Designing a minibinder against NifW

A single leucine stands out at this site on NifW, the nitrogenase-stabilizing/protective protein of Rhodopseudomonas palustris: the first and third helices of a 94-residue minibinder both rest against it.

The target sequence is: MCSPTQPTLAAGNVVDQLKRAGSAEEFFTLLGVCFDPKVLDVARLHILKRMGQYLASEDLEAMPNSVAAARCKAVLERAYEDFLTSTPLDQRVFKVLKDAVAPKKTHFVPLETLK

The starting binder is: SMKEVLLVLLVLESMKILRKYIRKGKRKGSKELLKEAKRLMKKAKILKKKLENGEFSDEVEKQVMDLAMRVVLVAAKYGGNPEAIVYAYFAINN

The two are predicted to dock like this:
Amino acid sequence: MCSPTQPTLAAGNVVDQLKRAGSAEEFFTLLGVCFDPKVLDVARLHILKRMGQYLASEDLEAMPNSVAAARCKAVLERAYEDFLTSTPLDQRVFKVLKDAVAPKKTHFVPLETLK
Amino acid sequence: SMKEVLLVLLVLESMKILRKYIRKGKRKGSKELLKEAKRLMKKAKILKKKLENGEFSDEVEKQVMDLAMRVVLVAAKYGGNPEAIVYAYFAINN
């Protein structure tokens, strides 16, 4: 299920906004890429690393800004999907993430109101 | 370049995670967690300054990747979801 991430790309230069981003979430939001927050919570460093690897072979400066933004979006989508689908790590990561969202690990902060 | 932007973001994200664990170490009184998280934070601040000064050498990149790897290990050891973090660690090494 995609988070309700509306493209926030008004007019202007998305690439410049990406240069100022302070979080992985800002990359996803600025580029209009859907993500599961629990996946990003554990995999943000990997996804950013993979995106950088894919972009190392791209000449974004030779592109119009709208084309460069679309390319960054496609690369981020690919990096996110690579994390979910890499064999054999995707089998283990998917299992661990499913266990992490399972209700049995629901841990309430010790609240006085529970008594 | 966008690669350079991503290296900076990796350091910034690592620092945010480390601040979380420094607070956790203080709250729980864990000297072991505090020692390791503060050690990594010091390294992260050095790397952030190098990147701000335009140092994007292969050595700095390798150190940024090592920092990220060790931050994932801290989160796995002291976090509430250690198995998911361990598998992210293996992914970051590949």

That leucine is the target's L45. Every structure and binding effect here is a computed prediction, not a measurement. Each candidate adds mutations to the working design, the best binder so far, and they carry forward only if it ranks higher.

Would K to Y at position 16, with E to V at 83, be expected to raise or lower binding? Neither, most likely. Binder position 16 gives up a hydrogen bond to the target's G22 backbone, while V83 reaches target L97 in a shifted pose. Loss and gain may cancel.

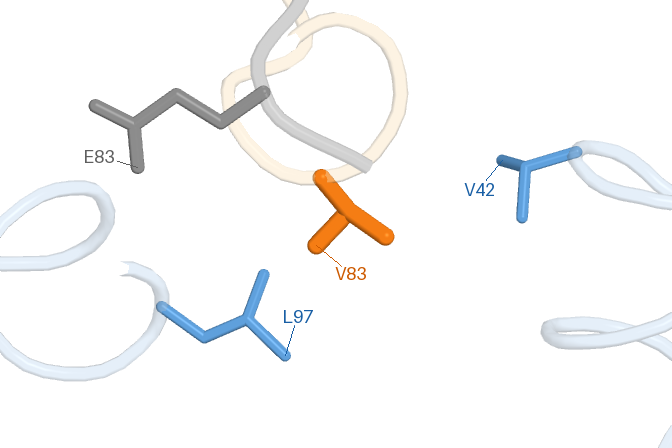
E to V at position 83 near target V42 and L97, with the old side chain gray, the new one orange and target residues blue. The close-ups each come from a single predicted structure, whose polar contacts are dashed; the discussion ignores those that don't recur across predictions.

How would you rate M to E at position 2, with I to Y at 92? Very harmful to predicted binding. Binder M2 sits among target L18, F27, L55, L60 and C72, whereas I92 has no lasting contact. The candidate finds no reliable placement, plausibly because burying a charge in that greasy pocket is costly.

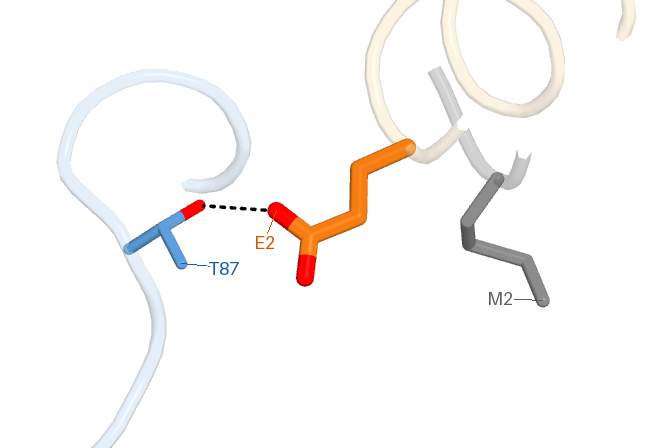
M to E at position 2, with target T87.

Can K to Y at position 16, F to Y at 90 and A to W at 91 out-bind the working design? Yes, by a wide predicted margin, and all three carry forward. Binder A91 meets only target H46; as the pose shifts, W91 spreads across L45, H46 and K49. Binder Y90 leaves target L89 for F83 and a hydrogen bond to R50, and Y16 leans on target R44. The broad tryptophan ring probably covers surface that alanine cannot, though the mutations share the credit.

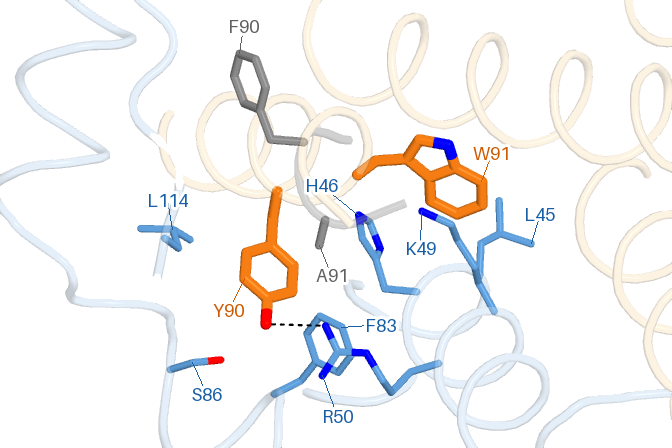
F to Y at position 90 and A to W at 91, with target L45, H46, K49, R50 and F83.

What happens to binding with L to I at position 10 and E to V at 83? It is predicted to rise slightly, so both stay. Binder I10 keeps target L48 but lets go of L45, and V83 only grazes target V42. These contacts do not explain the gain.

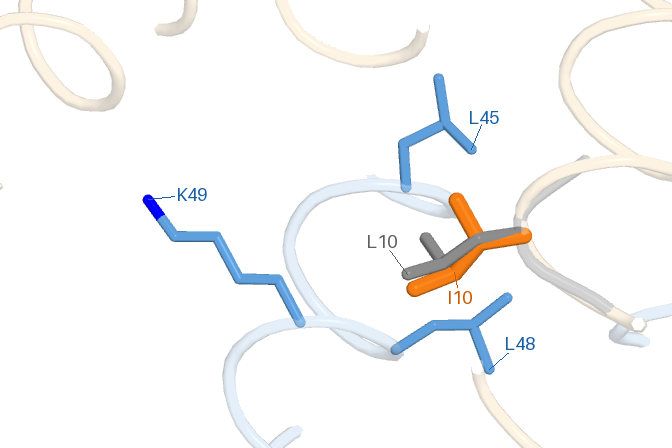
L to I at position 10, with target L45, L48 and K49.

Before L to H at position 12 and V to Y at 72 go on an order sheet, would they hurt? Yes, predicted binding suffers badly. Binder H12 adds a hydrogen bond to target G22, and Y72 adds others to target V42 and H46. Yet binder E13 and I17 lose their packing against target R44, so the larger side chains may be displacing the first helix.

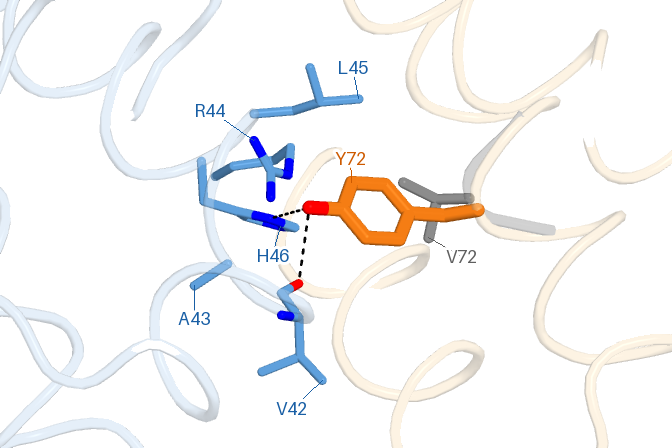
V to Y at position 72, with target V42, R44, L45 and H46.

Is V to I at position 5, with Y to A at 16, beneficial, detrimental or neutral? Neutral, by prediction. Binder I5 meets target L18, K19 and F27 just as valine does, and Y16 only brushes target R44, so alanine probably has little to lose.

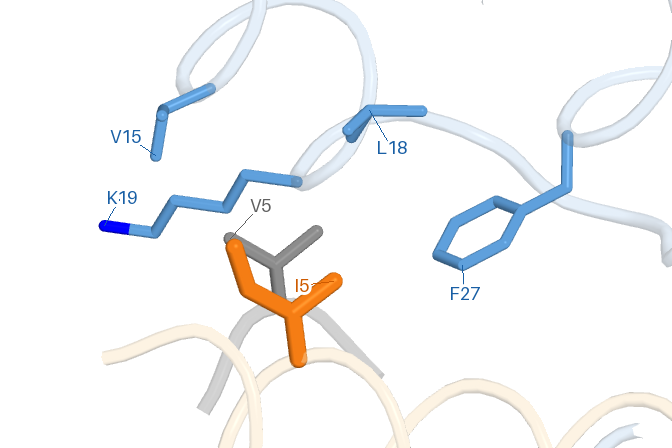
V to I at position 5, with target L18, K19 and F27.

Should L to I at position 6, Y to V at 87 and N to Q at 94 raise or lower binding? Neither, in the model. Binder V87 loses the tyrosine's hydrogen bonds to target H46 and F83. Perhaps in compensation, Q94 bonds to target H46 and K49, and I6 adds target G52 to F27 and M51.

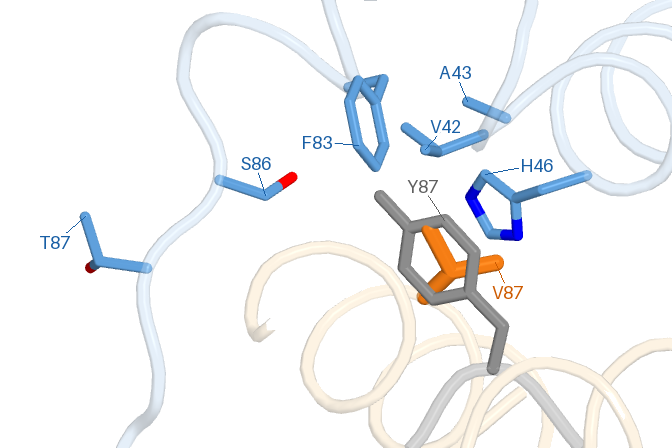
Y to V at position 87, with target V42, A43, H46 and F83.

How do L to H at position 12, V to F at 71 and W to L at 91 rate together? Very harmful, the prediction says. Binder positions 12 and 71 change their contacts little, but L91 loses the tryptophan's hold on target L45, H46 and K49, the likeliest cause.

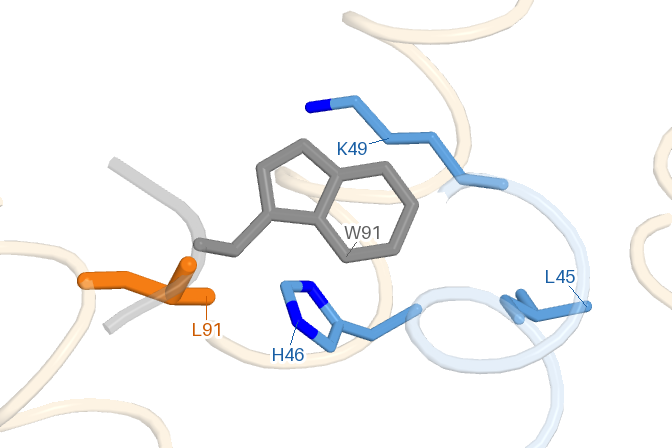
W to L at position 91, with target L45, H46 and K49.

Can M to Y at position 2, with V to I at 71, beat the working design? No, a tie is predicted. Binder Y2 keeps target L18 and L60 while trading F27 and L55 for neighbors including V14 and V15, apparently an even exchange. Binder I71 stays against target L45.

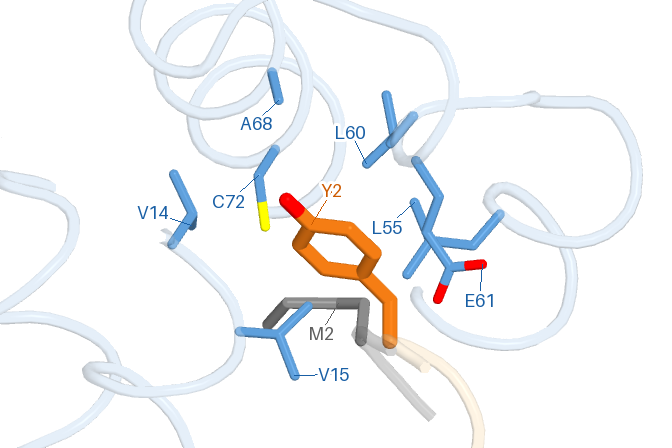
M to Y at position 2, with target V14, V15, L55 and L60.

Where does binding go with M to W at position 2 and L to I at 9? It is expected to fall sharply. Binder W2 leaves target F27 and L55 much as tyrosine does, but now position 9 also loses target F27, G22 and S23. Uncovering F27 further may be the cost, though either mutation could be responsible.

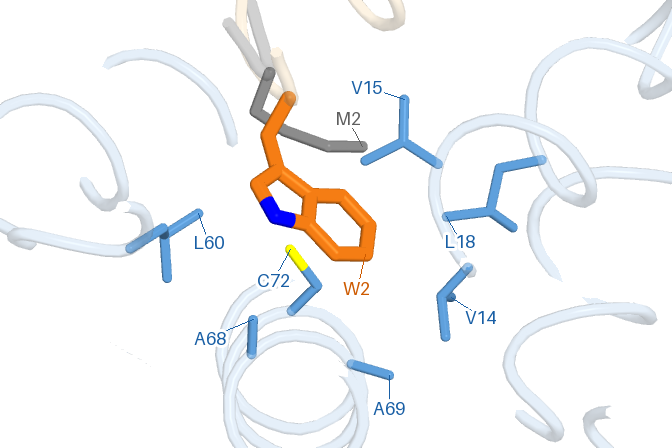
M to W at position 2, with target V14, V15, L18, L60 and C72.

Would V to L at position 5, with W to L at 91, hurt binding? Yes, a large drop is predicted. Binder L5 keeps valine's partners, while L91 slides from target L45 and K49 toward A43 and F83, retaining H46. Leucine seems unable to span the surface the flat ring covers.

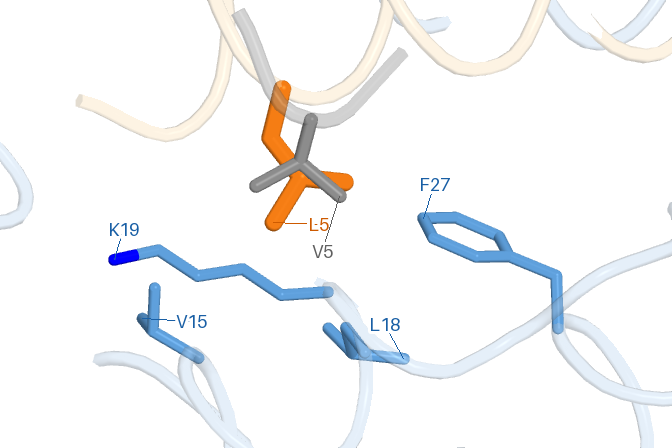
V to L at position 5, with target L18, K19 and F27.

Which label fits V to A at position 83 with W to F at 91: beneficial, detrimental or neutral? Detrimental, as modelled. Binder position 83 remains marginal, and F91 still touches target L45, H46 and K49. However, binder V72 and Y87 lose interactions with H46, hinting that the surrounding fit loosens.

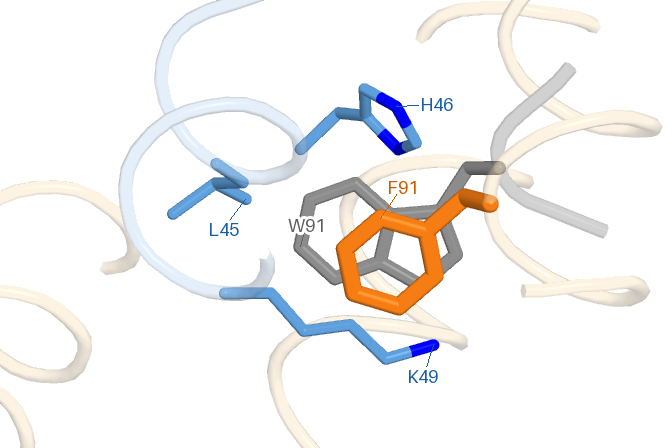
W to F at position 91, with target L45, H46 and K49.

Would you expect I to L at position 10, V to L at 72 and W to A at 91 to raise or lower binding? Lower it greatly, by prediction. Binder L10 regains target L45, but L72 loses target H46, and A91 merely skims H46 and K49. The missing ring probably matters most.

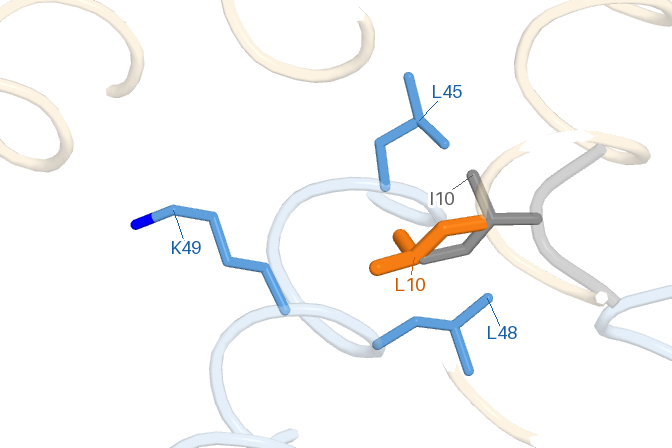
I to L at position 10, with target L45, L48 and K49.

How would you rate Y to L at position 87 with Y to E at 90? Beneficial to predicted binding, and both join the working design. Binder E90 turns a hydrogen bond with target R50 into a salt bridge and lies against H46 and F83. Binder L87 retains target V42, A43 and H46 and nestles against F83. Charge pairing and a snug aliphatic fit may both contribute.

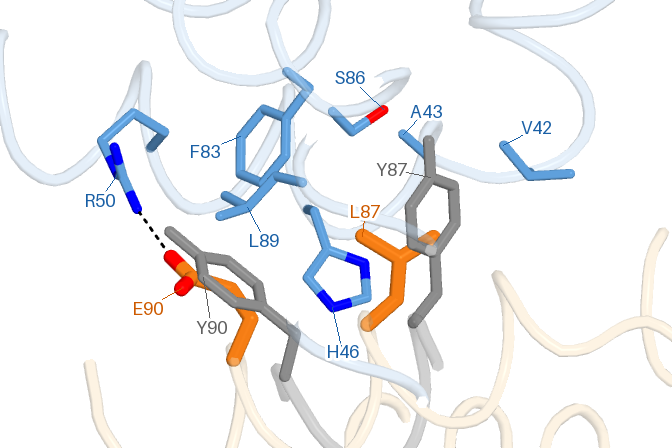
Y to L at position 87 and Y to E at 90, with target V42, A43, H46, R50 and F83.

Can E to N at position 90, with W to Y at 91, out-bind the working design? No, it is predicted to fall short. Binder N90 abandons the salt bridge with target R50 for a hydrogen bond to target D90, while Y91 keeps the tryptophan's partners. The lost charge, the smaller ring or both could explain it.

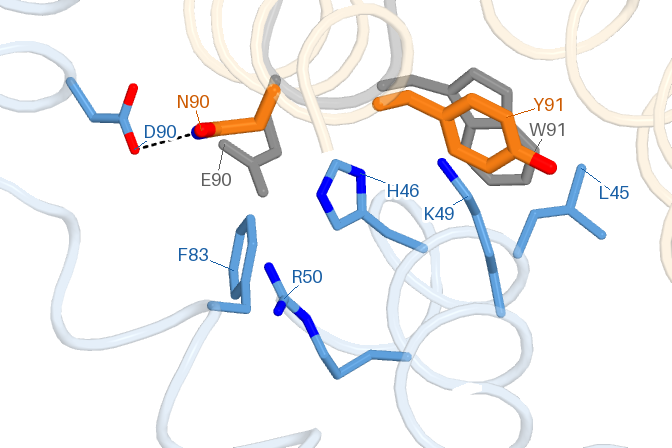
E to N at position 90 and W to Y at 91, with target L45, H46, K49, R50 and D90.

What happens with I to L at position 10 and W to A at 91? Computed binding goes down. Binder L10 again picks up target L45, but A91 hardly reaches target H46. The pose shifts, and binder E13 and Y16 lose packing against target R44, suggesting that the ring helps seat the whole binder.

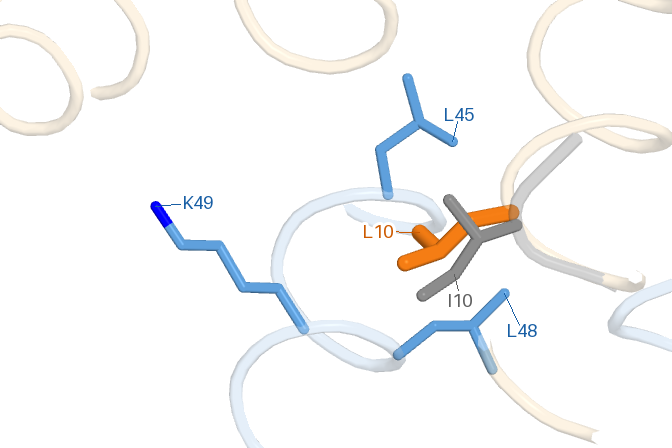
I to L at position 10, with target L45, L48 and K49.

Would I to H at position 10, L to Q at 51 and I to K at 85 do harm? No, the prediction is essentially neutral. Binder H10 keeps target L48 and adds L45 and a hydrogen bond to the K49 backbone, perhaps offsetting position 85's loss of target L97. Binder position 51 has no stable contact either way.

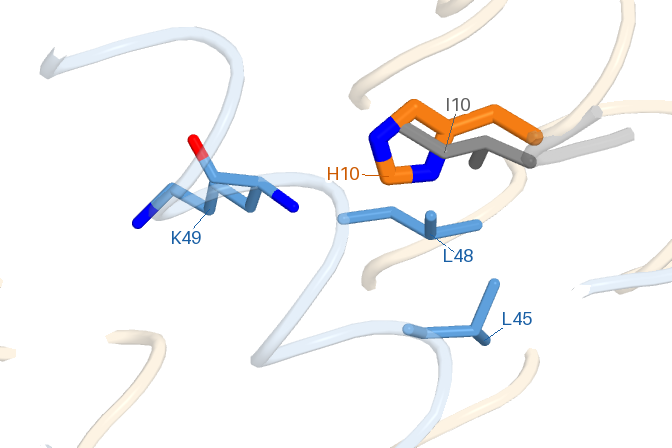
I to H at position 10, with target L45, L48 and K49.

Is L to K at position 12, with L to M at 73, beneficial, detrimental or neutral? Neutral for predicted binding. Binder K12 trades contact with target G22 for a hydrogen bond to the A21 backbone, and M73 newly reaches target V101 and H107. Binder E90's salt bridge disappears, so it may be dispensable when other contacts form.

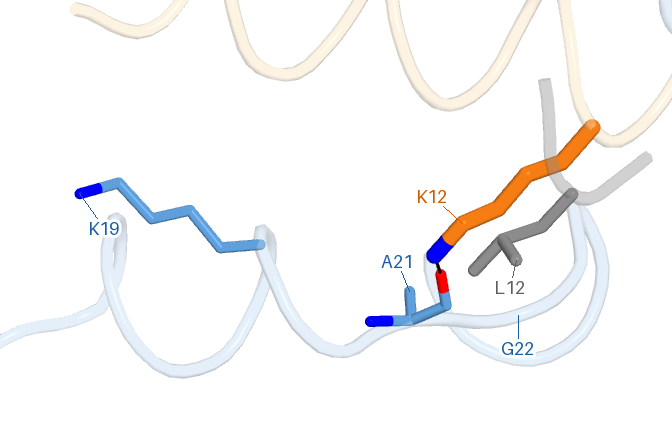
L to K at position 12, with target K19, A21 and G22.

The best design overall carries I10, Y16, V83, L87, E90 and W91. It is predicted to bind far better than the start, and its interface is modelled with confidence.

Its sequence is: SMKEVLLVLIVLESMYILRKYIRKGKRKGSKELLKEAKRLMKKAKILKKKLENGEFSDEVEKQVMDLAMRVVLVAAKYGGNPVAIVLAYEWINN

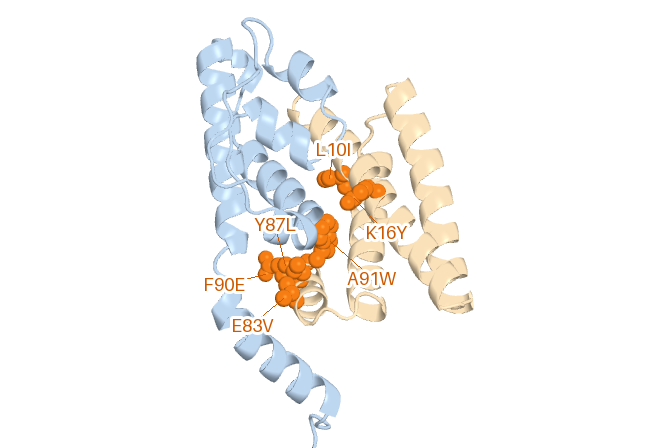
The final complex, with the target pale blue, the binder pale orange and side chains that differ from the start as orange spheres.

On the binder's fourth helix, the predictions favor tryptophan at 91, lying across target L45, H46 and K49. Every candidate with something smaller there in its place fares worse, although each has other mutations too. Beside it, they favor leucine at 87 against target V42, A43 and F83, together with glutamate at 90 facing target R50.

On the first helix, they favor nonpolar side chains at 2, 5, 6 and 9 over the patch around target L18 and F27, and the best design retains E13 paired with target R44. Binder positions 10 and 16 appear tolerant. Glutamate at 2, tryptophan at 2 with isoleucine at 9, and tyrosine at 72 with histidine at 12 all accompany large predicted losses and are best avoided. On this target, extra hydrogen bonds seem a poor trade when they disturb the packing around them.